The binder covered a surface of 3-dehydroquinate dehydratase from Bacteroidota made of short helical stretches and the loops around them, where aromatic side chains lay among charged and polar ones. The starting design was a minibinder of 89 residues in three helices.

Target sequence: MNVFIINGVNLGQLGTREVDIYGHLSFDEYLRDLVNQYPDVNIDYLQEDDEGELAQAIAEARDYAGIILNPGAFTHTSVAVADAIRTTPCPVVEVHLSNIFGREPYRLRNMVSSYCIGSICGLGLDGYRLALEHILKKCSTR

Starting binder: HNWDNLSPEEEVVVKKADEIVMSVLELFVGFLQEAAKNGGSNDDVLAKTYAILDARMQALKAEFGAEYADLIEEYKEDFKSFLKDDLLQ

Predicted complex (target, then binder):
Amino acid sequence: MNVFIINGVNLGQLGTREVDIYGHLSFDEYLRDLVNQYPDVNIDYLQEDDEGELAQAIAEARDYAGIILNPGAFTHTSVAVADAIRTTPCPVVEVHLSNIFGREPYRLRNMVSSYCIGSICGLGLDGYRLALEHILKKCSTR
Amino acid sequence: HNWDNLSPEEEVVVKKADEIVMSVLELFVGFLQEAAKNGGSNDDVLAKTYAILDARMQALKAEFGAEYADLIEEYKEDFKSFLKDDLLQ
Repeated sequence: MNVFIINGVNLGQLGTREVDIYGHLSFDEYLRDLVNQYPDVNIDYLQEDDEGELAQAIAEARDYAGIILNPGAFTHTSVAVADAIRTTPCPVVEVHLSNIFGREPYRLRNMVSSYCIGSICGLGLDGYRLALEHILKKCSTR
Repeated sequence: HNWDNLSPEEEVVVKKADEIVMSVLELFVGFLQEAAKNGGSNDDVLAKTYAILDARMQALKAEFGAEYADLIEEYKEDFKSFLKDDLLQ
């Protein structure tokens, strides 16, 4: 079973916690522990800052049970990322560490979320694990 | 502020403020991509973005006058927090 985790623009400095349950200080440490928790899952990872390269990676993805996408700032700006999500044969689960919802017009204008099969927001780094669990459950039900 | 209960005039002001923030958001994303390419910091991107946003909102305050200055300031400050806390995660 293959899952593709994709982080968008400038997420190499993704939300640092001083300490959490597992003592993670960076996304790379979190990802290593996530991979170890799921030894039967092949997890591929890409962090991509360039809008065109990110969209291409999504659109060209093949043979994944799902894509877990944190689009970062592209969420509200990128038609290219939105079109890639519509094009890819892989189901896409959107993740944001913070809760991005609100009544402000700039929050309501979301290019990406409506094309994803679902979104997980505001649950920190655990959002990636929750997205992975959904993908695994979906595939195990035949 | 309660964004659900804007007067018709306040809706016009917020629509113009929103046009500014959407334009600035595009600049912000471009600055992020340039910083990623050149090793720049997020703090520098935010400072540059905030300077542009502040100048444009000051012009908007001049257009609508003192009775709408607090509404424009609140929208601006909410957007600054959105850039820093929600988009840079």

Binder helices 1 and 3 lay across target A73 to T77 and R103 to R109, while helix 2 reached target N10. Everything said here about binding comes from computed structures and outcomes, not from experiments. Each variant was made from the current lead, initially the starting design, and compared with it. Substitutions are always in the binder.

## Variant 1: Y75->L, F79->M

In helix 3, Y75 packed against target P105 and Y106, and F79 against Y106, with which its backbone also hydrogen-bonded. Replacing both was expected to hurt. L75 kept only P105, M79 had no steady contact, and binder D18 lost its salt bridge to target R109. The aromatic rings probably supported Y106 better than these aliphatic chains could.

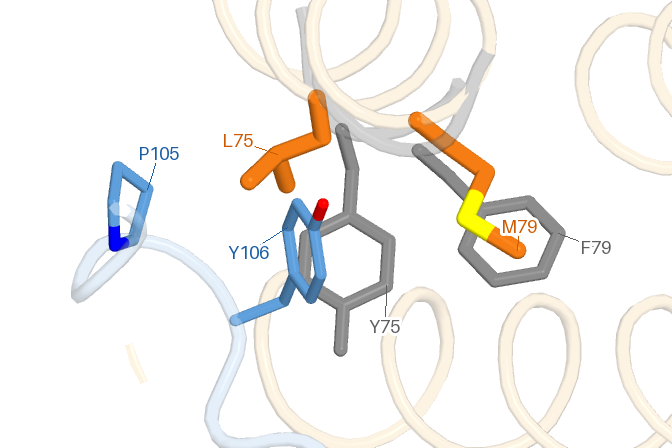
Y75->L and F79->M near target P105 and Y106, with old side chains in gray, new ones in orange and target residues in blue. Throughout, dashed lines are the polar contacts of just the one model drawn; the text follows the consensus of the predictions, so the two can differ.

## Variant 2: D85->N

D85, in helix 3, only grazed target S98. Removing its charge was expected to make little difference, and the lead stood. N85 was just as marginal, suggesting that the charge contributed little in this design.

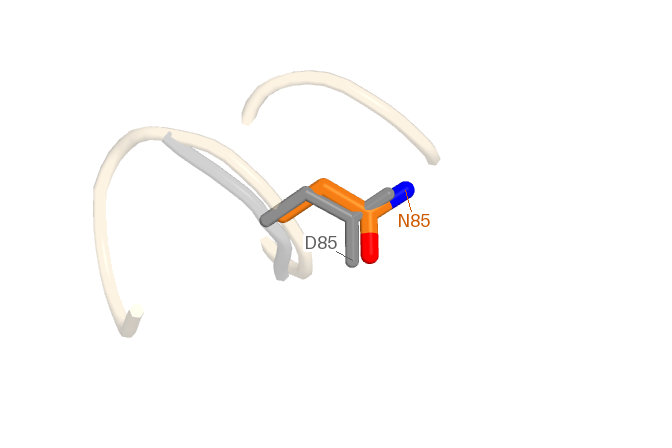
D85->N, with no target residue near enough to draw.

## Variant 3: F82->V, L87->I, Q89->T

In helix 3, F82 sat against target H76, Y106 and R107, and L87 against A73. The terminal Q89 touched target L14 and hydrogen-bonded to N70 and the L97 backbone. This combination was expected to hurt. The binder shifted: I87 kept A73, but V82 reached only Y106 and T89 lost the hydrogen bonds. The shorter side chains probably could not span the same gaps.

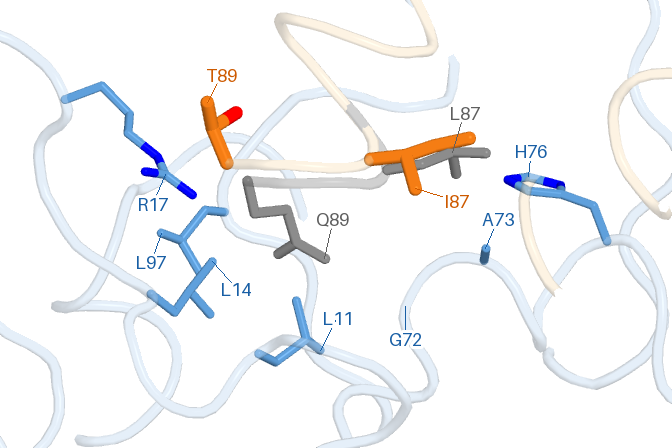
Q89->T and L87->I, with target residues including L14, A73 and L97.

## Variant 4: Q33->M

Q33, in helix 1, lay against target F74 and hydrogen-bonded to the E51 backbone. Methionine was expected to help, and this variant became the current lead. M33 gave up the hydrogen bond and packed against both residues. A flexible nonpolar chain may suit the edge of the F74 ring better than an amide does.

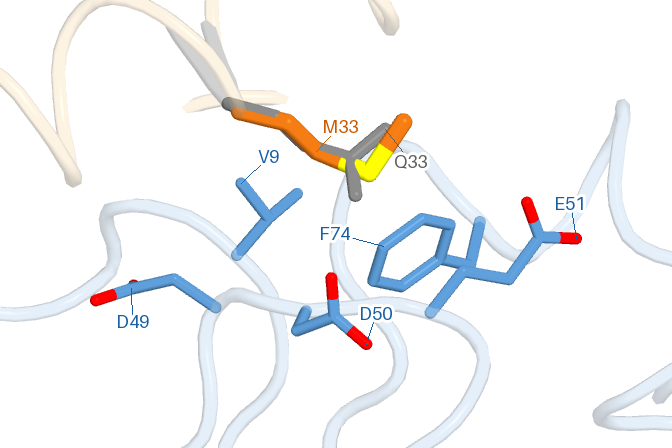
Q33->M beside target E51 and F74.

## Variant 5: L25->W

L25, in helix 1, rested on target T77. Tryptophan here was expected to hurt badly. W25 added contacts with target H76 and Y106 and a hydrogen bond to the A73 backbone, but binder V29 lost T77 and N42 lost its hydrogen bond to target N10. The large ring may have won its contacts by displacing its neighbors.

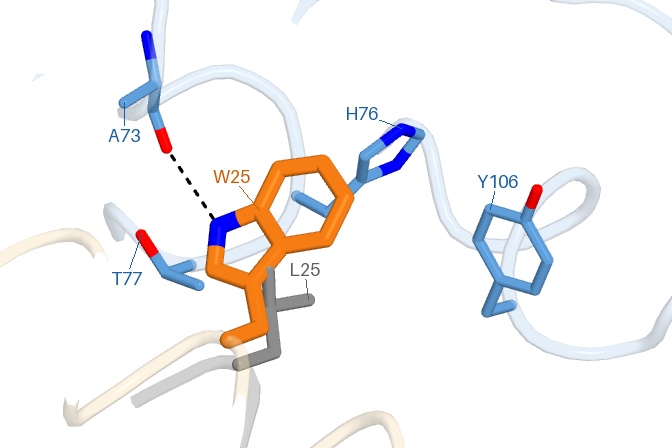
L25->W among target A73, H76, T77 and Y106.

## Variant 6: F64->L, D78->S

F64, in helix 2, had no steady target contact. D78, in helix 3, made a backbone hydrogen bond to target Y106 and sat near the like-charged E104. The pair was expected to help, and both were carried forward. S78 kept the backbone bond and added hydrogen bonds to E104 and Y106. Relief of charge repulsion is a plausible reason, although L64, still off the interface, may also have contributed.

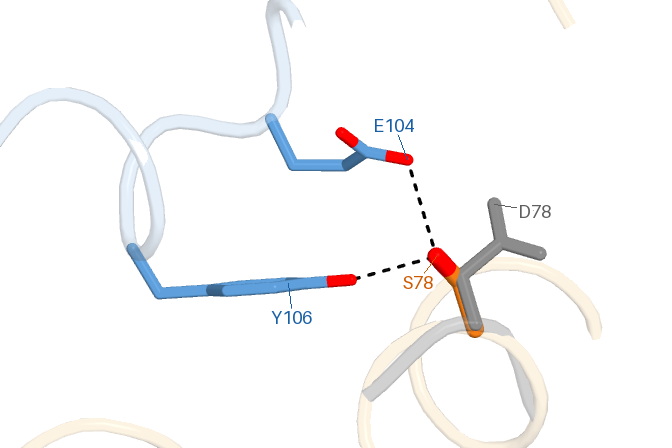
D78->S next to target E104 and Y106.

## Variant 7: M22->I, N42->S, D86->L

M22 in helix 1 packed against target R109, and N42 in helix 2 hydrogen-bonded to N10. D86 in helix 3 hydrogen-bonded to target S98 and formed a salt bridge with R107. Together the substitutions were expected to hurt. I22 kept R109, S42 lost N10, and L86 leaned on target A73 and H76 instead. The new packing apparently did not repay the lost polar bonds.

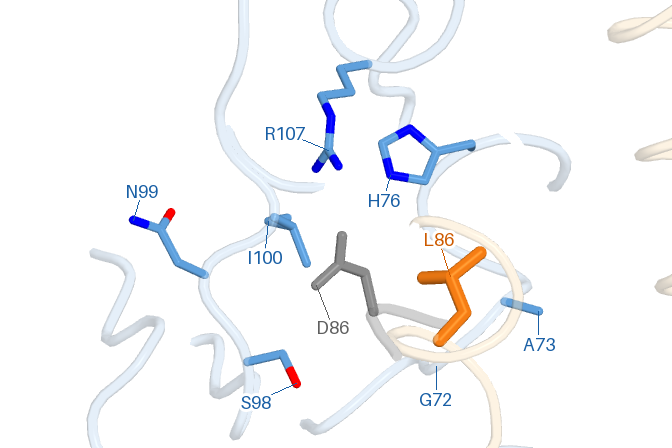
D86->L with target A73, H76, S98 and R107.

## Variant 8: N2->D, W3->Y, K16->A

In the N-terminal loop, W3 lay against target R103 and E104. Neither its neighbor N2 nor K16 in helix 1 touched the target steadily. The three were expected to help, and the variant took over as the current lead. Y3 kept the same partners while D2 and A16 stayed off the interface, so the contacts did not explain the gain.

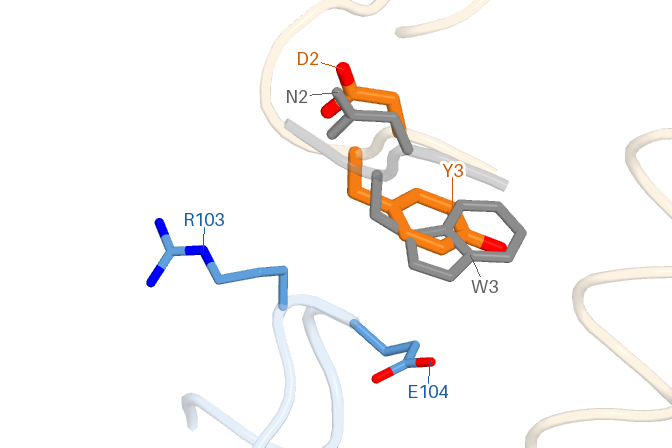
W3->Y and N2->D, with target R103 and E104.

## Variant 9: D18->Y, S78->F

D18, in helix 1, formed a salt bridge with target R109, and the S78 backbone hydrogen-bonded to Y106. Aromatic residues at both sites were expected to hurt severely. Y18 touched target L108 and F78 touched P105, but both earlier interactions vanished, as did the salt bridge from binder D4 to target R103. Bulky rings probably fitted poorly along this polar stretch.

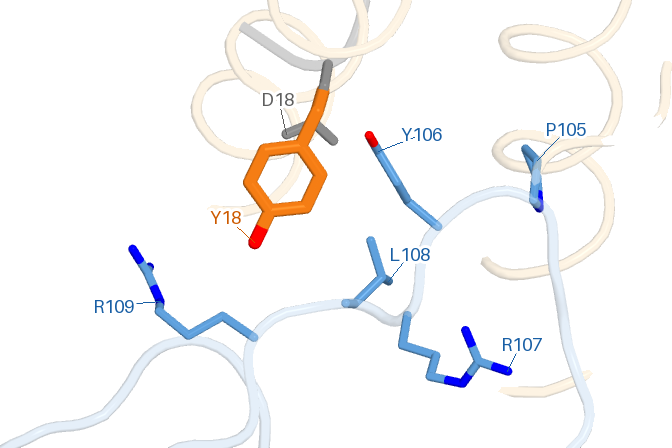
D18->Y beside target P105 through R109.

## Variant 10: A36->S, F79->Y, F82->L

A36, in helix 1, touched target D49. F79 rested on target Y106, and F82 on H76, Y106 and R107. This set was expected to hurt a great deal. S36 gained a hydrogen bond to D49 and Y79 kept the old contacts, while L82 lost H76. That loss, or the cost of burying new hydroxyls, could be responsible; the variant could not separate them.

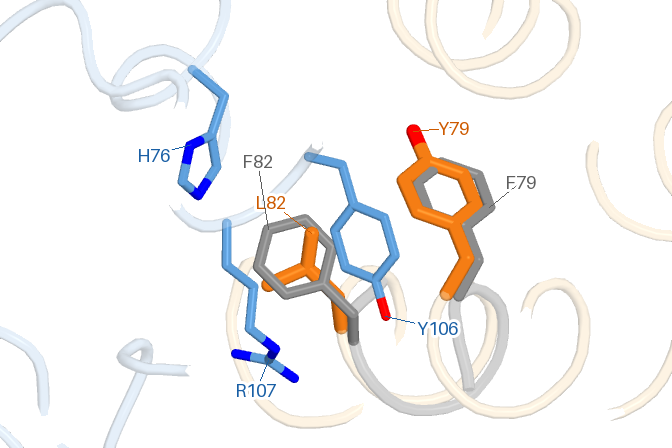
F82->L and F79->Y around target H76, Y106 and R107.

## Variant 11: D18->E

D18 was paired with target R109 in the current lead. Lengthening it by one methylene was expected to hurt badly. E18 lost the salt bridge, lying instead against target P105 and Y106 and hydrogen-bonding to the Y106 backbone. Since the charge was unchanged, the placement of the carboxylate seemed to be what mattered.

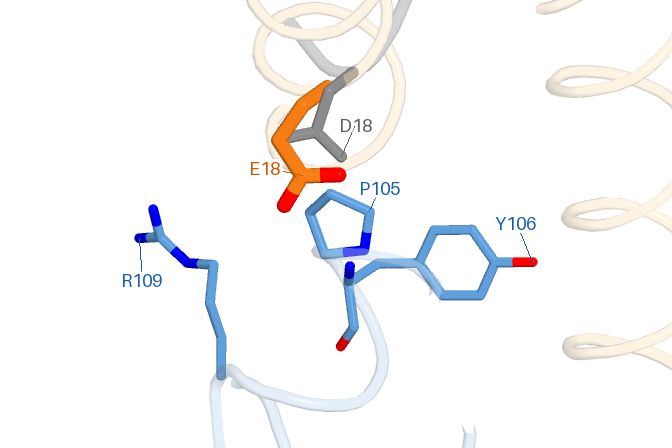
D18->E with target P105, Y106 and R109.

## Variant 12: L25->R, F82->M

L25 touched target T77, and F82 touched H76, Y106 and R107. The double substitution was expected to hurt considerably. M82 kept those partners, while R25 kept T77, reached H76 and Y106, and hydrogen-bonded to the Y106 backbone. As with tryptophan, a larger residue at 25 may have crowded the site, though the missing ring at 82 could share the blame.

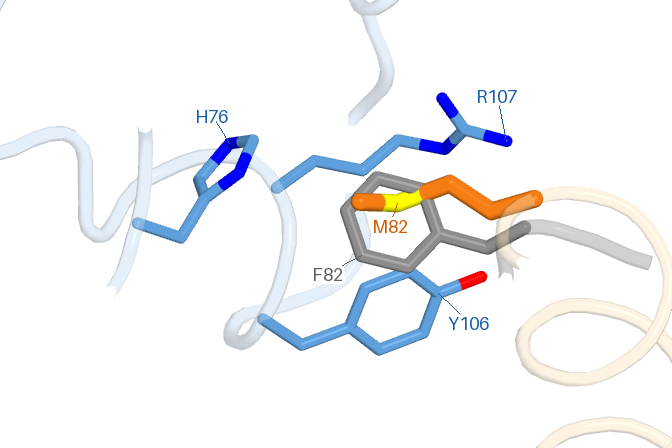
F82->M against target H76, Y106 and R107.

## Variant 13: Y3->R

Y3 packed against target R103 and E104. Arginine in its place was expected to hurt. R3 made a salt bridge with E104 but lost the packing. An exposed ion pair may be worth less than a ring laid along these side chains, particularly with the positive R103 nearby.

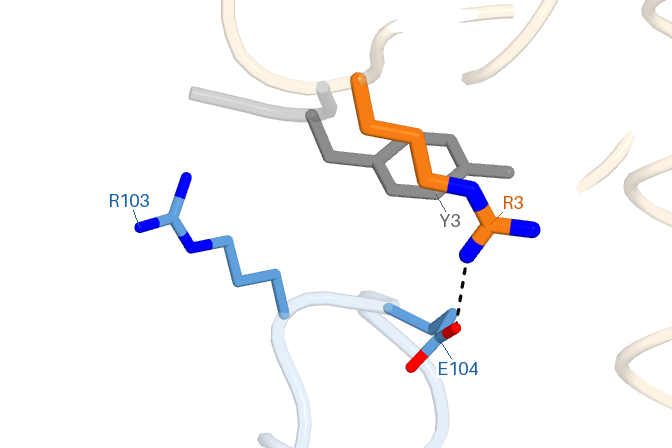
Y3->R near target R103 and E104.

## Variant 14: F79->K

F79 packed against target Y106 and hydrogen-bonded to it through the backbone. Lysine was expected to hurt severely. The variant could not be placed reliably on the target, so no new contacts could be read. A charge probably disrupted the nonpolar seat for Y106, or the binder's own packing.

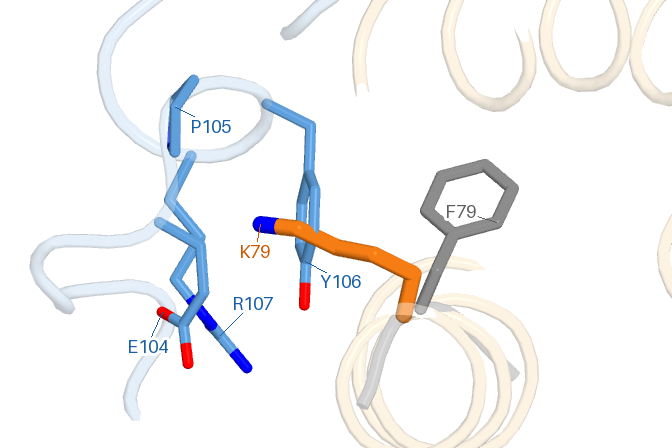
F79->K laid onto the earlier design's pose, with target E104, P105, Y106 and R107.

## Variant 15: D18->P

The starting point was again the salt bridge from D18 to target R109. Proline was expected to hurt greatly. P18 had no charge to offer and only brushed target Y106, which binder V21 no longer packed against. Lacking a backbone NH, proline may also have distorted helix 1.

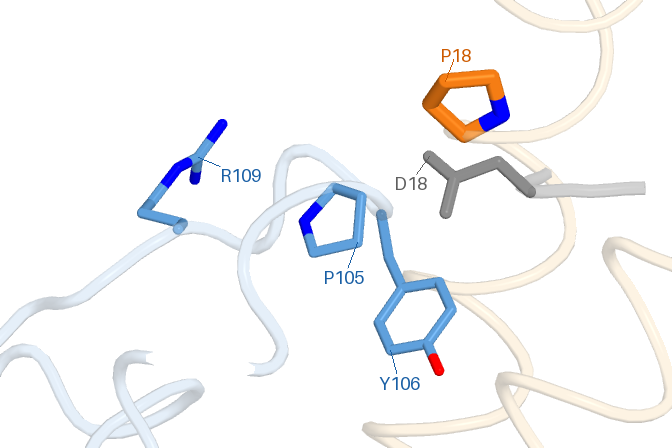
D18->P alongside target P105, Y106 and R109.

## Variant 16: D18->E, Q89->K

D18 paired with target R109, while Q89 touched L14 and H96 and hydrogen-bonded to N70 and the L97 backbone. Changing both was expected to hurt badly. E18 again missed R109, and K89 made only glancing contacts. Glutamate alone had already carried a large predicted penalty, so the lysine's share was unclear.

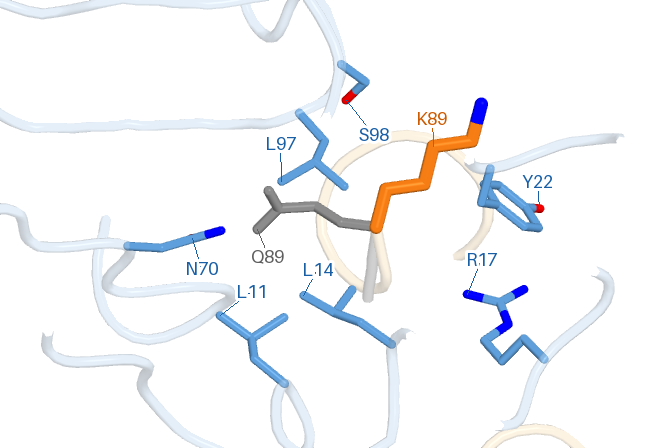
Q89->K with target residues including L14, R17, N70 and L97.

## Variant 17: E26->K

E26, in helix 1, made only faint contact with target T77. Reversing its charge was expected neither to help nor to hurt, so the lead stayed. K26 had no steady contact, consistent with a position at the rim of the interface.

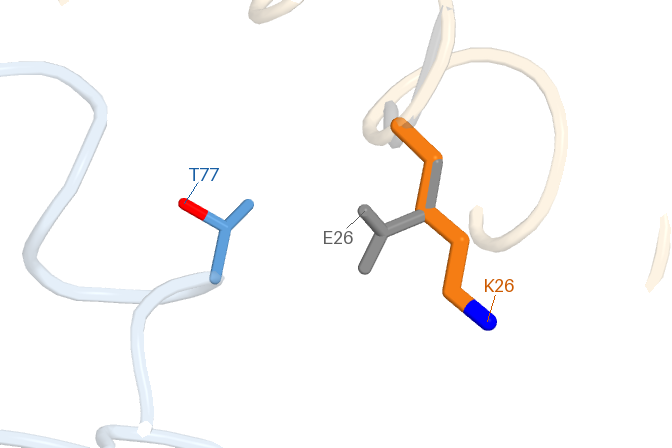
E26->K near target T77.

## Variant 18: E26->F

The same E26, skimming target T77, was replaced by an aromatic residue. Predicted binding was essentially unchanged, and the substitution was not kept. F26 did pack against T77, but contact at this rim apparently added little.

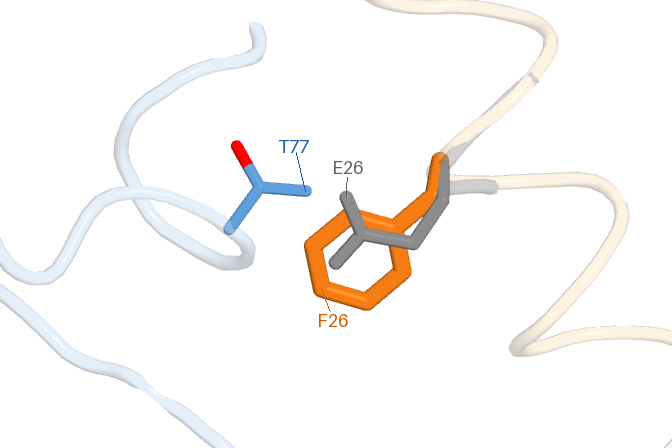
E26->F beside target T77.

## What the target wants from a binder

The best design was variant 8, carrying N2->D, W3->Y, K16->A, Q33->M, F64->L and D78->S. It was expected to bind far better than the start, and its interface was modelled with confidence.

Final binder: HDYDNLSPEEEVVVKAADEIVMSVLELFVGFLMEAAKNGGSNDDVLAKTYAILDARMQALKAELGAEYADLIEEYKESFKSFLKDDLLQ

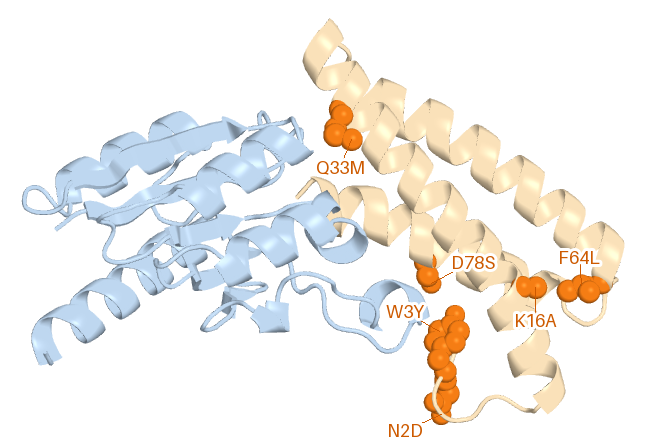
The final complex, with the target in pale blue, the binder in pale orange and side chains that differ from the start as orange spheres.

The predictions favored a nonpolar seat for target Y106, built from binder V21, Y75, F79 and F82, with F82 also reaching target H76 and R107. Every variant that replaced one of these rings fared worse, though only F79->K was tested alone. They also favored a compact leucine at binder 25 against target T77, methionine at 33 against F74, and an aromatic residue at 3 against R103 and E104.

Among polar positions, the clearest preference was aspartate at binder 18 facing target R109, where even glutamate did not substitute. A small neutral residue at 78 appeared to suit target E104. Binder N42, D86 and Q89 bonded to target N10, to S98 and R107, and to N70 and L97, respectively, and looked worth keeping on the evidence of combined substitutions. Position 26 tolerated very different side chains, and 85 accepted asparagine.

The predictions argued against bulk at binder 25, lysine at 79, and trading well-placed polar bonds for extra packing. Added contacts alone did not make a better design.